# Designing a minibinder against pyrimidine/purine nucleoside phosphorylase

The starting design is a helical minibinder of 93 residues. It sits against strands and loops of its target, pyrimidine/purine nucleoside phosphorylase from unclassified Gallionellaceae.

Target sequence: MSDKFDNVSVGKKANVFFDGKCVSHSVYFPDGSRKTCGVILPGSQLTFNVGAPELMEITAGTCSVKIAGESAFRTYAAGDSFKVAENGSFEIRTAADTVDYVCSFG

Starting binder: GKMTKKELKKLLLKELKEDEEEYGEDADKLRELIETGKLMKKGAEIDKAYEESDSYEEAFQEYKDDEDAQLAYDFLIKKLGAKAFKLIKEALQ

In silico complex, binder last:
């Protein structure tokens, strides 16, 4: 996996939520699709509710994630990913590390 | 099929009744918001903001100082999850 996106536009305004524990920027591709690149600060326990399906790719750090409908938290590290169904949710927990991610939609 | 406004109000009132003790003094306010249609109106506003958001939590940030929106959001997510917003959008069309 490349550590950079080529030929994209980046939204200048940051997306800031969970009282600053999660921050991302939108990235727009030539085909019209959008992704977000973000960070979740250490010591966070966040629940995301989504409308459209999402692919969450972890690019740095280690976290624990419980996807709604599954029985347990699982560990994800750089290079790992998980999918979230339409109208689904997940809880993500970070410990000592900041976690970087890329979120894709659809 | 769409759920009508009347059907959705009935569903929301049923969901509130099932956990009424948990909401305490907020239960009367939630019932008022459901019966007047204000809860669905706040949900629709949040759903519109979701169009440019990664999650409903991000969309809700614009409404963090609106107490009625906060009650509506917390209730809708707890009882129906994100599909609540789809049901509201269809019912208000």
């Amino acid at each position: 996996m490349s550590d950079k996106f080529d030929n994209v536009s980046v939204g200048k305004k940051a997306n800031v939520f969970f009282d600053g524990k999660c921050v991302s920027h939108s990235v727009y591709f030539p085909d019209g699709s959008r992704k977000t690149c973000g960070v979740i600060l250490p010591g966070s326990q966040l629940t995301f509710n989504v409308g459209a399906p999402e692919l969450m790719e972890i690019t740095a750090g280690t976290c624990s994630v419980k996807i709604a409908g599954e029985s347990a938290f699982r560990t994800y590290a750089a290079g790992d990913s998980f999918k979230v169904a339409e109208n689904g949710s997940f809880e993500i927990r970070t410990a000592a590390d900041t976690v970087d991610y890329v979120c894709s939609f659809g | 099929g769409k759920m009508t406004k009347k059907e959705l109000k009935k569903l929301l009132l049923k969901e509130l009744k099932e956990d009424e003790e948990e909401y305490g003094e907020d239960a009367d306010k939630l019932r008022e918001l459901i019966e007047t249609g204000k809860l669905m109106k706040k949900g629709a506003e949040i759903d519109k903001a979701y169009e440019e958001s990664d999650s409903y939590e991000e969309a809700f940030q614009e409404y963090k100082d609106d107490e009625d929106a906060q009650l509506a959001y917390d209730f809708l997510i707890k009882k129906l999850g994100a599909k609540a917003f789809k049901l509201i959008k269809e019912a208000l069309q």

Binder helix 4 lies along target F17, F48 and N49. The loop before it reaches target R34 and T36, while helix 3 meets target G51 and A52, and helix 6 rests against target N87. Throughout, residues belong to the binder unless marked as the target's.

All structures and effects on binding here are computational predictions, not measurements.

## Helices 3, 4 and 6

How does Y50L with E58R compare with the starting design? Y50 hydrogen-bonds to the backbone of target G51 and A52, and E58 lies against target N15 and F17.

Result: It is predicted to do far worse, and cannot be placed reliably on the target. Leucine lacks the tyrosine hydroxyl and arginine reverses a charge, so either edit could be responsible.

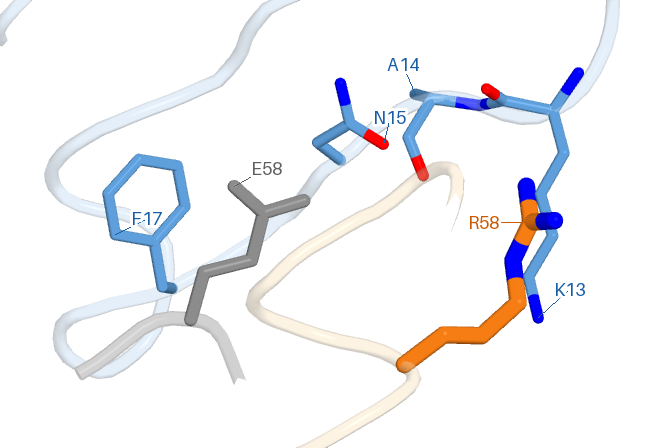
E58R is overlaid on the earlier pose near target N15 and F17, with the old side chain gray, the new one orange and target residues blue. In every panel, a dashed line is a polar contact in that particular model; a bond that most other predictions lack is treated as absent in the text.

Is the design with Y56F and E58G a stronger binder? Y56 touches target V50 and pairs backbones with target N49, while E58 contacts target N15 and F17.

Result: No, it is predicted to be much weaker, with no dependable pose. Phenylalanine could keep a backbone bond, so glycine loosening helix 4 is a plausible cause, though the lost hydroxyl may also matter.

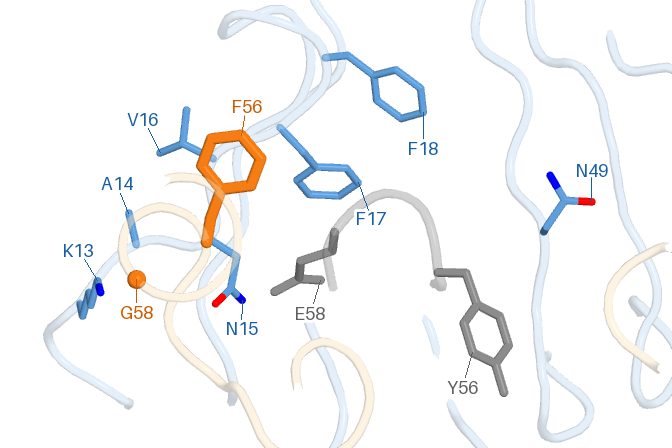
Y56F and E58G are overlaid on the earlier pose near target N15, F17 and N49.

What do Q61E and A82P do to affinity? Q61 rests on target F17, and A82 on target N87.

Result: They raise predicted affinity, and both enter the running best. E61 still meets target F17, while P82 reaches target N49, V50 and N87. Y56 gains target G51, and K86 loses its salt bridge to target E86. The proline ring may fit more snugly, but this comparison cannot separate the edits.

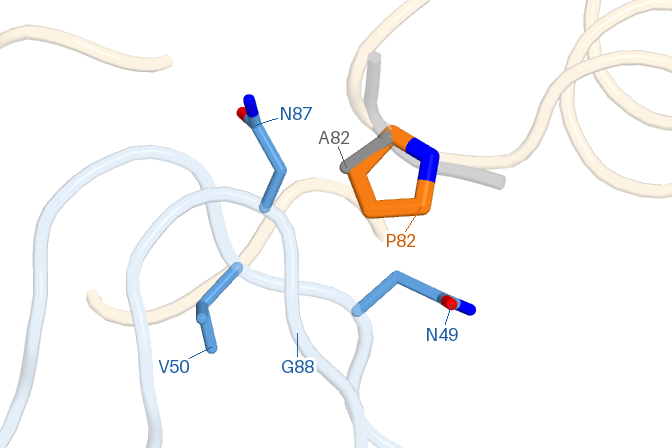
A82P is shown with target N49, V50, N87 and G88.

## The loop and its flanking helices

Which way does affinity move with D47Q and D54G? D47 has no lasting target contact. D54 forms a salt bridge with target R34, hydrogen-bonds to target T36 and touches target F105.

Result: Predicted affinity drops sharply, and the binder's placement becomes uncertain. Losing the aspartate's polar bonds is a likely cause, although D47Q may contribute.

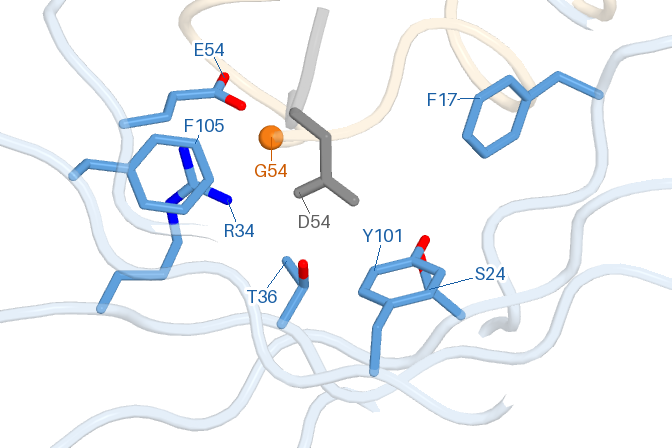
D54G is overlaid on the earlier pose near target R34, T36 and F105.

How does E61Q alone compare with the running best? E61 lies against target F17, and the edit restores the original glutamine while keeping P82.

Result: It is predicted to fall far short. Q61 still touches target F17, and D54 gains a hydrogen bond to target S24. Glutamate seems to matter in this setting, but the contacts do not explain why.

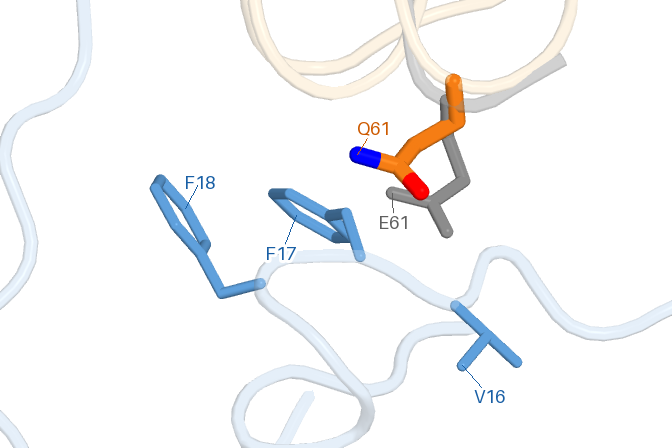
E61Q is shown beside target V16, F17 and F18.

Do E58L and K83T make a stronger binder? E58 hydrogen-bonds to target N15 and touches target F17, while K83 leans on target N87.

Result: No, modelled binding is much weaker, and no reliable pose emerges. Leucine cannot supply a side-chain hydrogen bond, and threonine may be too short to replace lysine.

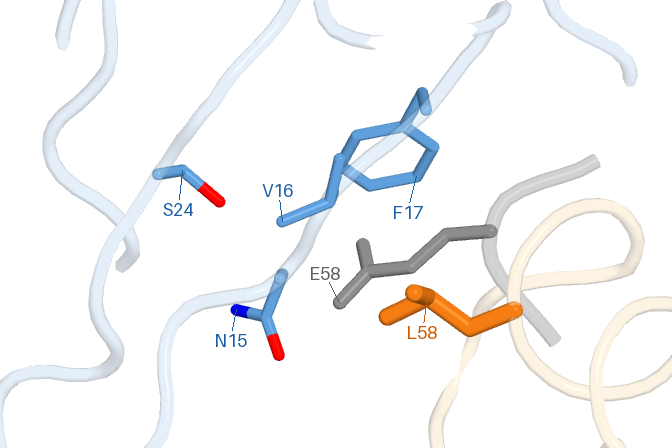
E58L is shown near target N15, F17 and S24.

What happens to affinity with E51N and E52D? Both glutamates only graze target R34.

Result: Expected affinity is greatly reduced. The new residues also graze target R34, but D54 loses its salt bridge to it, while K86 regains one to target E86. Altering nearby charges may unsettle the pairing between D54 and the arginine.

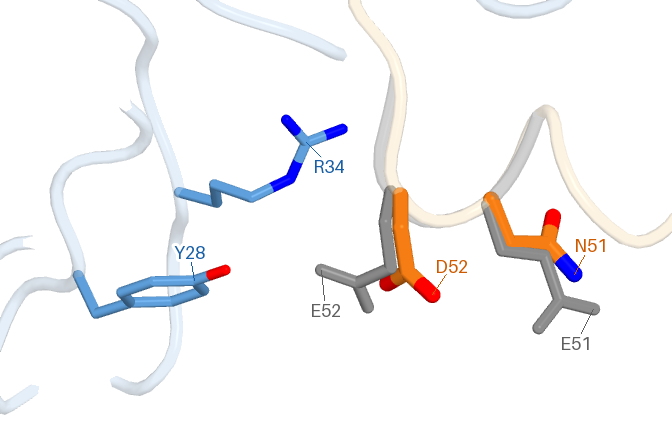
E51N and E52D are shown with target Y28 and R34.

In which direction do S55F and E61Q move affinity? S55, in the loop, touches target F48, and E61 touches target F17.

Result: Predicted affinity moves strongly upward, and both edits enter the running best. F55 nestles among target F17, F48, V50, M56, F90, Y101 and C103. Y50 adds contact with target V50 and a hydrogen bond to target E54, and D54 reaches target C103. Since E61Q alone does badly, the gain points to S55F, whose ring probably fills a hydrophobic pocket that serine leaves mostly empty.

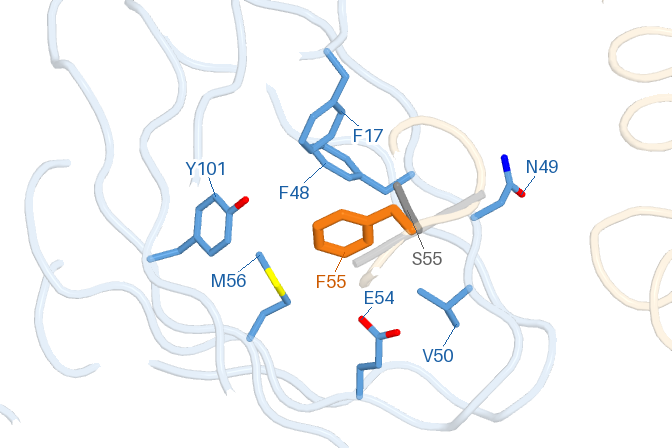
S55F is shown among target F17, F48, V50, M56 and Y101.

## Helix 3, the loop and helix 6

How does E51V with K86L fare against the running best? E51 only brushes target R34, as K86 does target E86 and N87.

Result: It is predicted to underperform by a wide margin. Neither new residue keeps a consistent target contact. Hydrophobic side chains may suit this polar edge poorly, though such faint contacts hardly explain so large a loss.

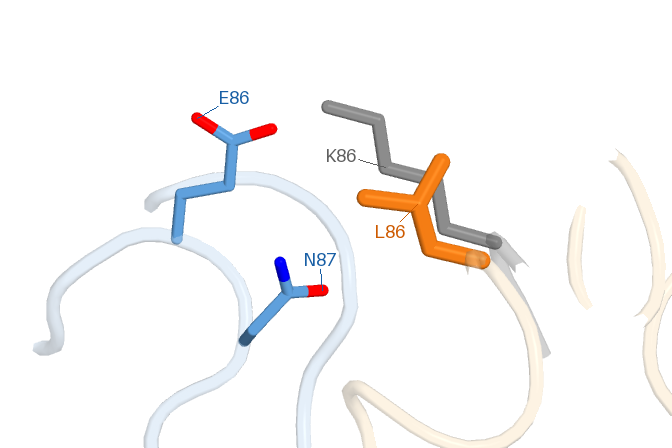
K86L is shown near target E86 and N87.

Is the design with Y50E and P82Y a stronger binder? Y50 lies on target V50 and G51 and hydrogen-bonds to target G51, A52 and E54. P82 meets target N49, V50 and N87.

Result: No, it is computed to be far weaker, without a trustworthy pose. Glutamate may be repelled by target E54, and tyrosine may be too bulky for the proline's place.

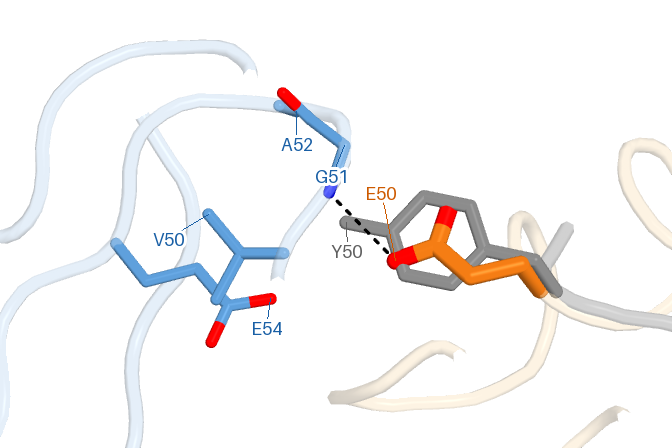
Y50E is shown with target V50, G51, A52 and E54.

What does D54G alone do to affinity? D54 pairs with target R34, hydrogen-bonds to target T36 and touches target C103 and F105.

Result: It reduces predicted affinity. G54 merely skims target R34, V50, E54 and F105. The cost probably comes from the missing carboxylate bonds, and perhaps from a more flexible loop.

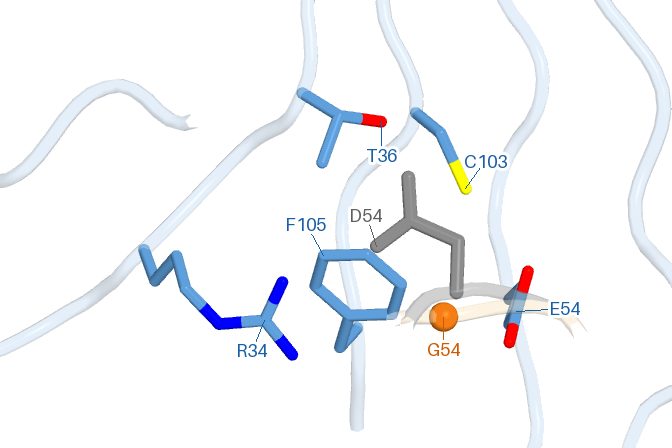
D54G is shown with target R34, T36, C103 and F105.

Which way does I88M move affinity? I88, in helix 6, makes no sustained contact with the target.

Result: Predicted affinity moves upward, and M88 joins the running best. It has no sustained target contact either, so the contacts leave the gain unexplained. A change in the binder's own packing is one possibility.

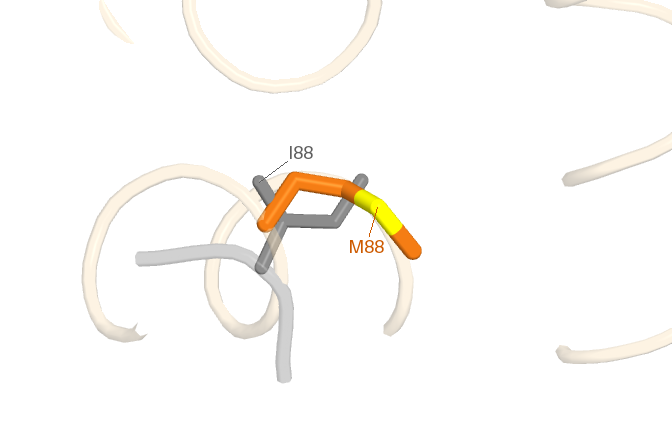
I88M is shown with no target residue close enough to draw.

How does E58D with P82T compare with the running best? E58 rests against target N15 and F17, and P82 against target N49 and N87.

Result: It is expected to do much worse. D58 keeps the same partners, and T82 hydrogen-bonds to target N87 and the backbone of target V50. D54 gains a hydrogen bond to target S24 but loses its salt bridge and its contact with target C103, while Y50 comes off target V50. The new bonds apparently fail to offset these losses.

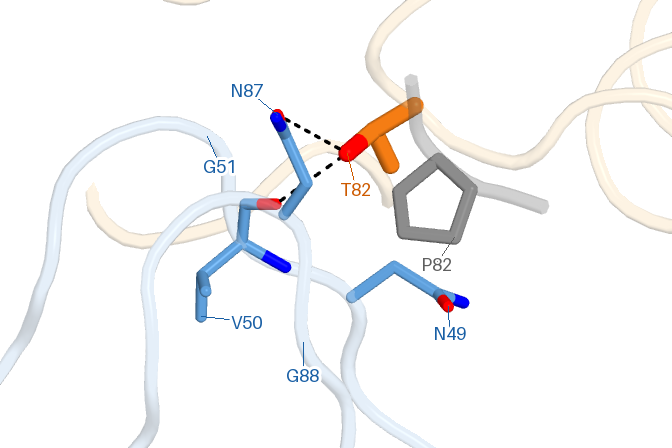
P82T is shown near target N49, V50 and N87.

## Helix 4 and its neighbors

Do D54E and E57Q give a stronger binder? D54 bonds to target R34 and T36. E57 lies on target F18 and F48 and hydrogen-bonds to the backbone and side chain of target N49.

Result: No, predicted binding is far weaker. The binder's E54 hydrogen-bonds to target S24, T36 and Y101 but lacks the salt bridge. Q57 bonds to the backbone of target T47 and N49, losing the side-chain bond, and F55 leaves target C103. Length at position 54 and charge at 57 may each matter.

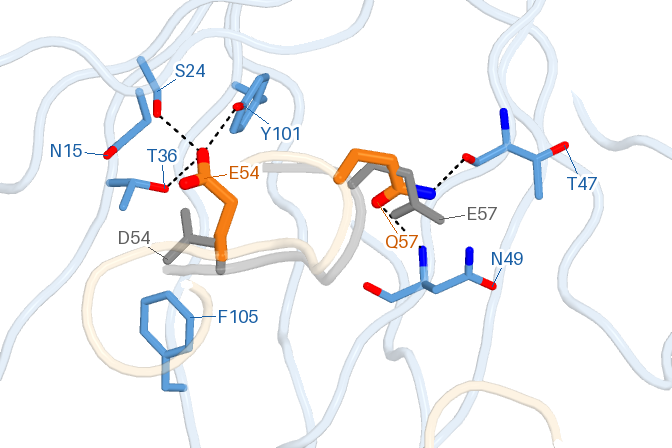
D54E and E57Q are shown with target S24, T36, T47, N49 and Y101.

What do Y56W and Y73R do to affinity? Y56 pairs backbones with target N49 and lies along target N49, V50 and G51. Y73, in helix 5, just brushes target N49.

Result: They cut computed affinity sharply, leaving the pose unresolved. Tryptophan may be too large here, or arginine may disturb the packing of helix 5.

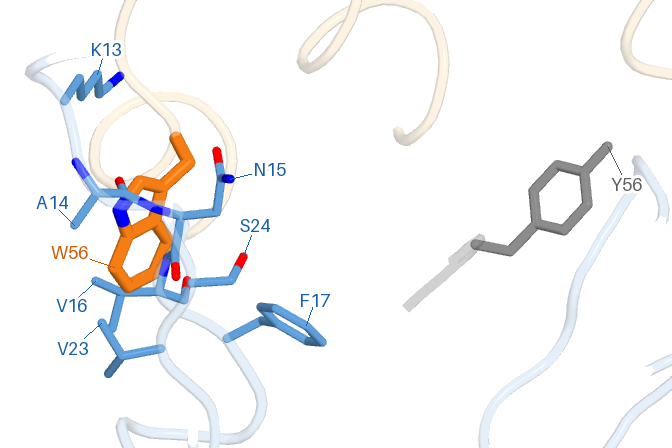
Y56W is overlaid on the earlier pose with target N15, F17, V23 and S24.

Where does affinity go with Y56N and I77T? Y56 lies along target N49, V50 and G51, and I77 also touches target N49.

Result: It is predicted to go steeply downward, with no convincing placement of the binder. Smaller polar side chains probably remove packing around target N49.

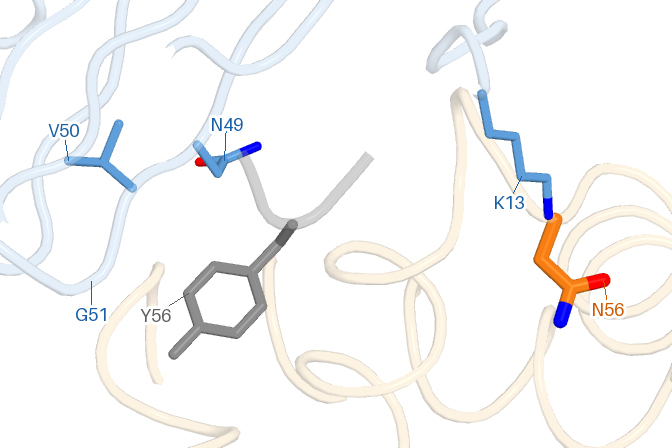
Y56N is overlaid on the earlier pose near target N49, V50 and G51.

How does S53D with E58M measure up to the running best? The backbone of S53 hydrogen-bonds to target R34, and E58 contacts target N15 and F17.

Result: It is predicted to be far worse, although both positions keep those contacts. The E51 backbone gains a hydrogen bond to target R34, while D54 trades its salt bridge for hydrogen bonds to target S24 and Y101. D54 and F55 both leave target C103, suggesting that the loop sits less well.

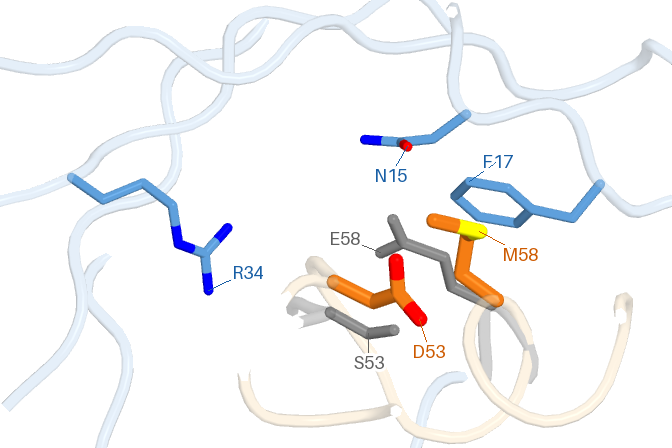
S53D and E58M are shown with target N15, F17 and R34.

## The whole interface

The best design overall carries S55F, A82P and I88M, with position 61 back to glutamine. It is predicted to bind far better than the start, and its interface is modelled with confidence.

Final binder: GKMTKKELKKLLLKELKEDEEEYGEDADKLRELIETGKLMKKGAEIDKAYEESDFYEEAFQEYKDDEDAQLAYDFLIKKLGPKAFKLMKEALQ

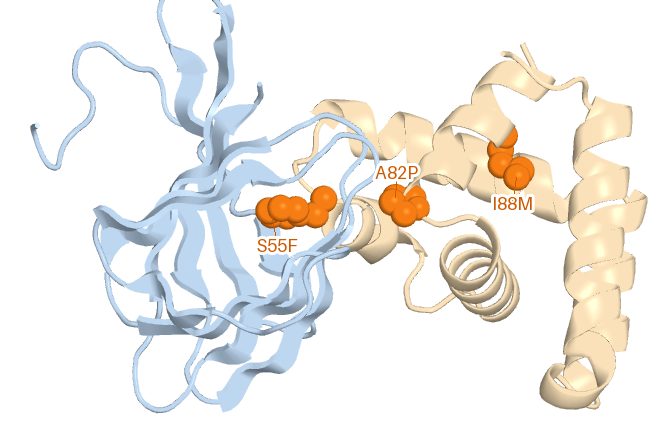
The final complex shows the target in pale blue and the binder in pale orange, with side chains that differ from the start as orange spheres.

The predictions favor a loop with phenylalanine at 55, filling the pocket around target F17, F48, M56 and F90, and aspartate at 54, bonding to target R34 and T36.

Around that loop, they favor keeping tyrosines at 50 and 56 against target V50 and G51, glutamate at 57 for target N49, and glutamate at 58 beside target N15 and F17. Nonpolar I77 and P82 complete the packing near target N49. These preferences come from paired edits, so each is less certain. Methionine at 88 helps without steady target contact. Glutamate at 61 beats glutamine alongside S55, but is untested with F55.

The predictions argue against glycine at 54 and, more tentatively, against resizing the tyrosines or making the polar edge hydrophobic. They also discourage adding hydrogen bonds at the expense of the salt bridge between D54 and target R34, since every design that loses it fares worse.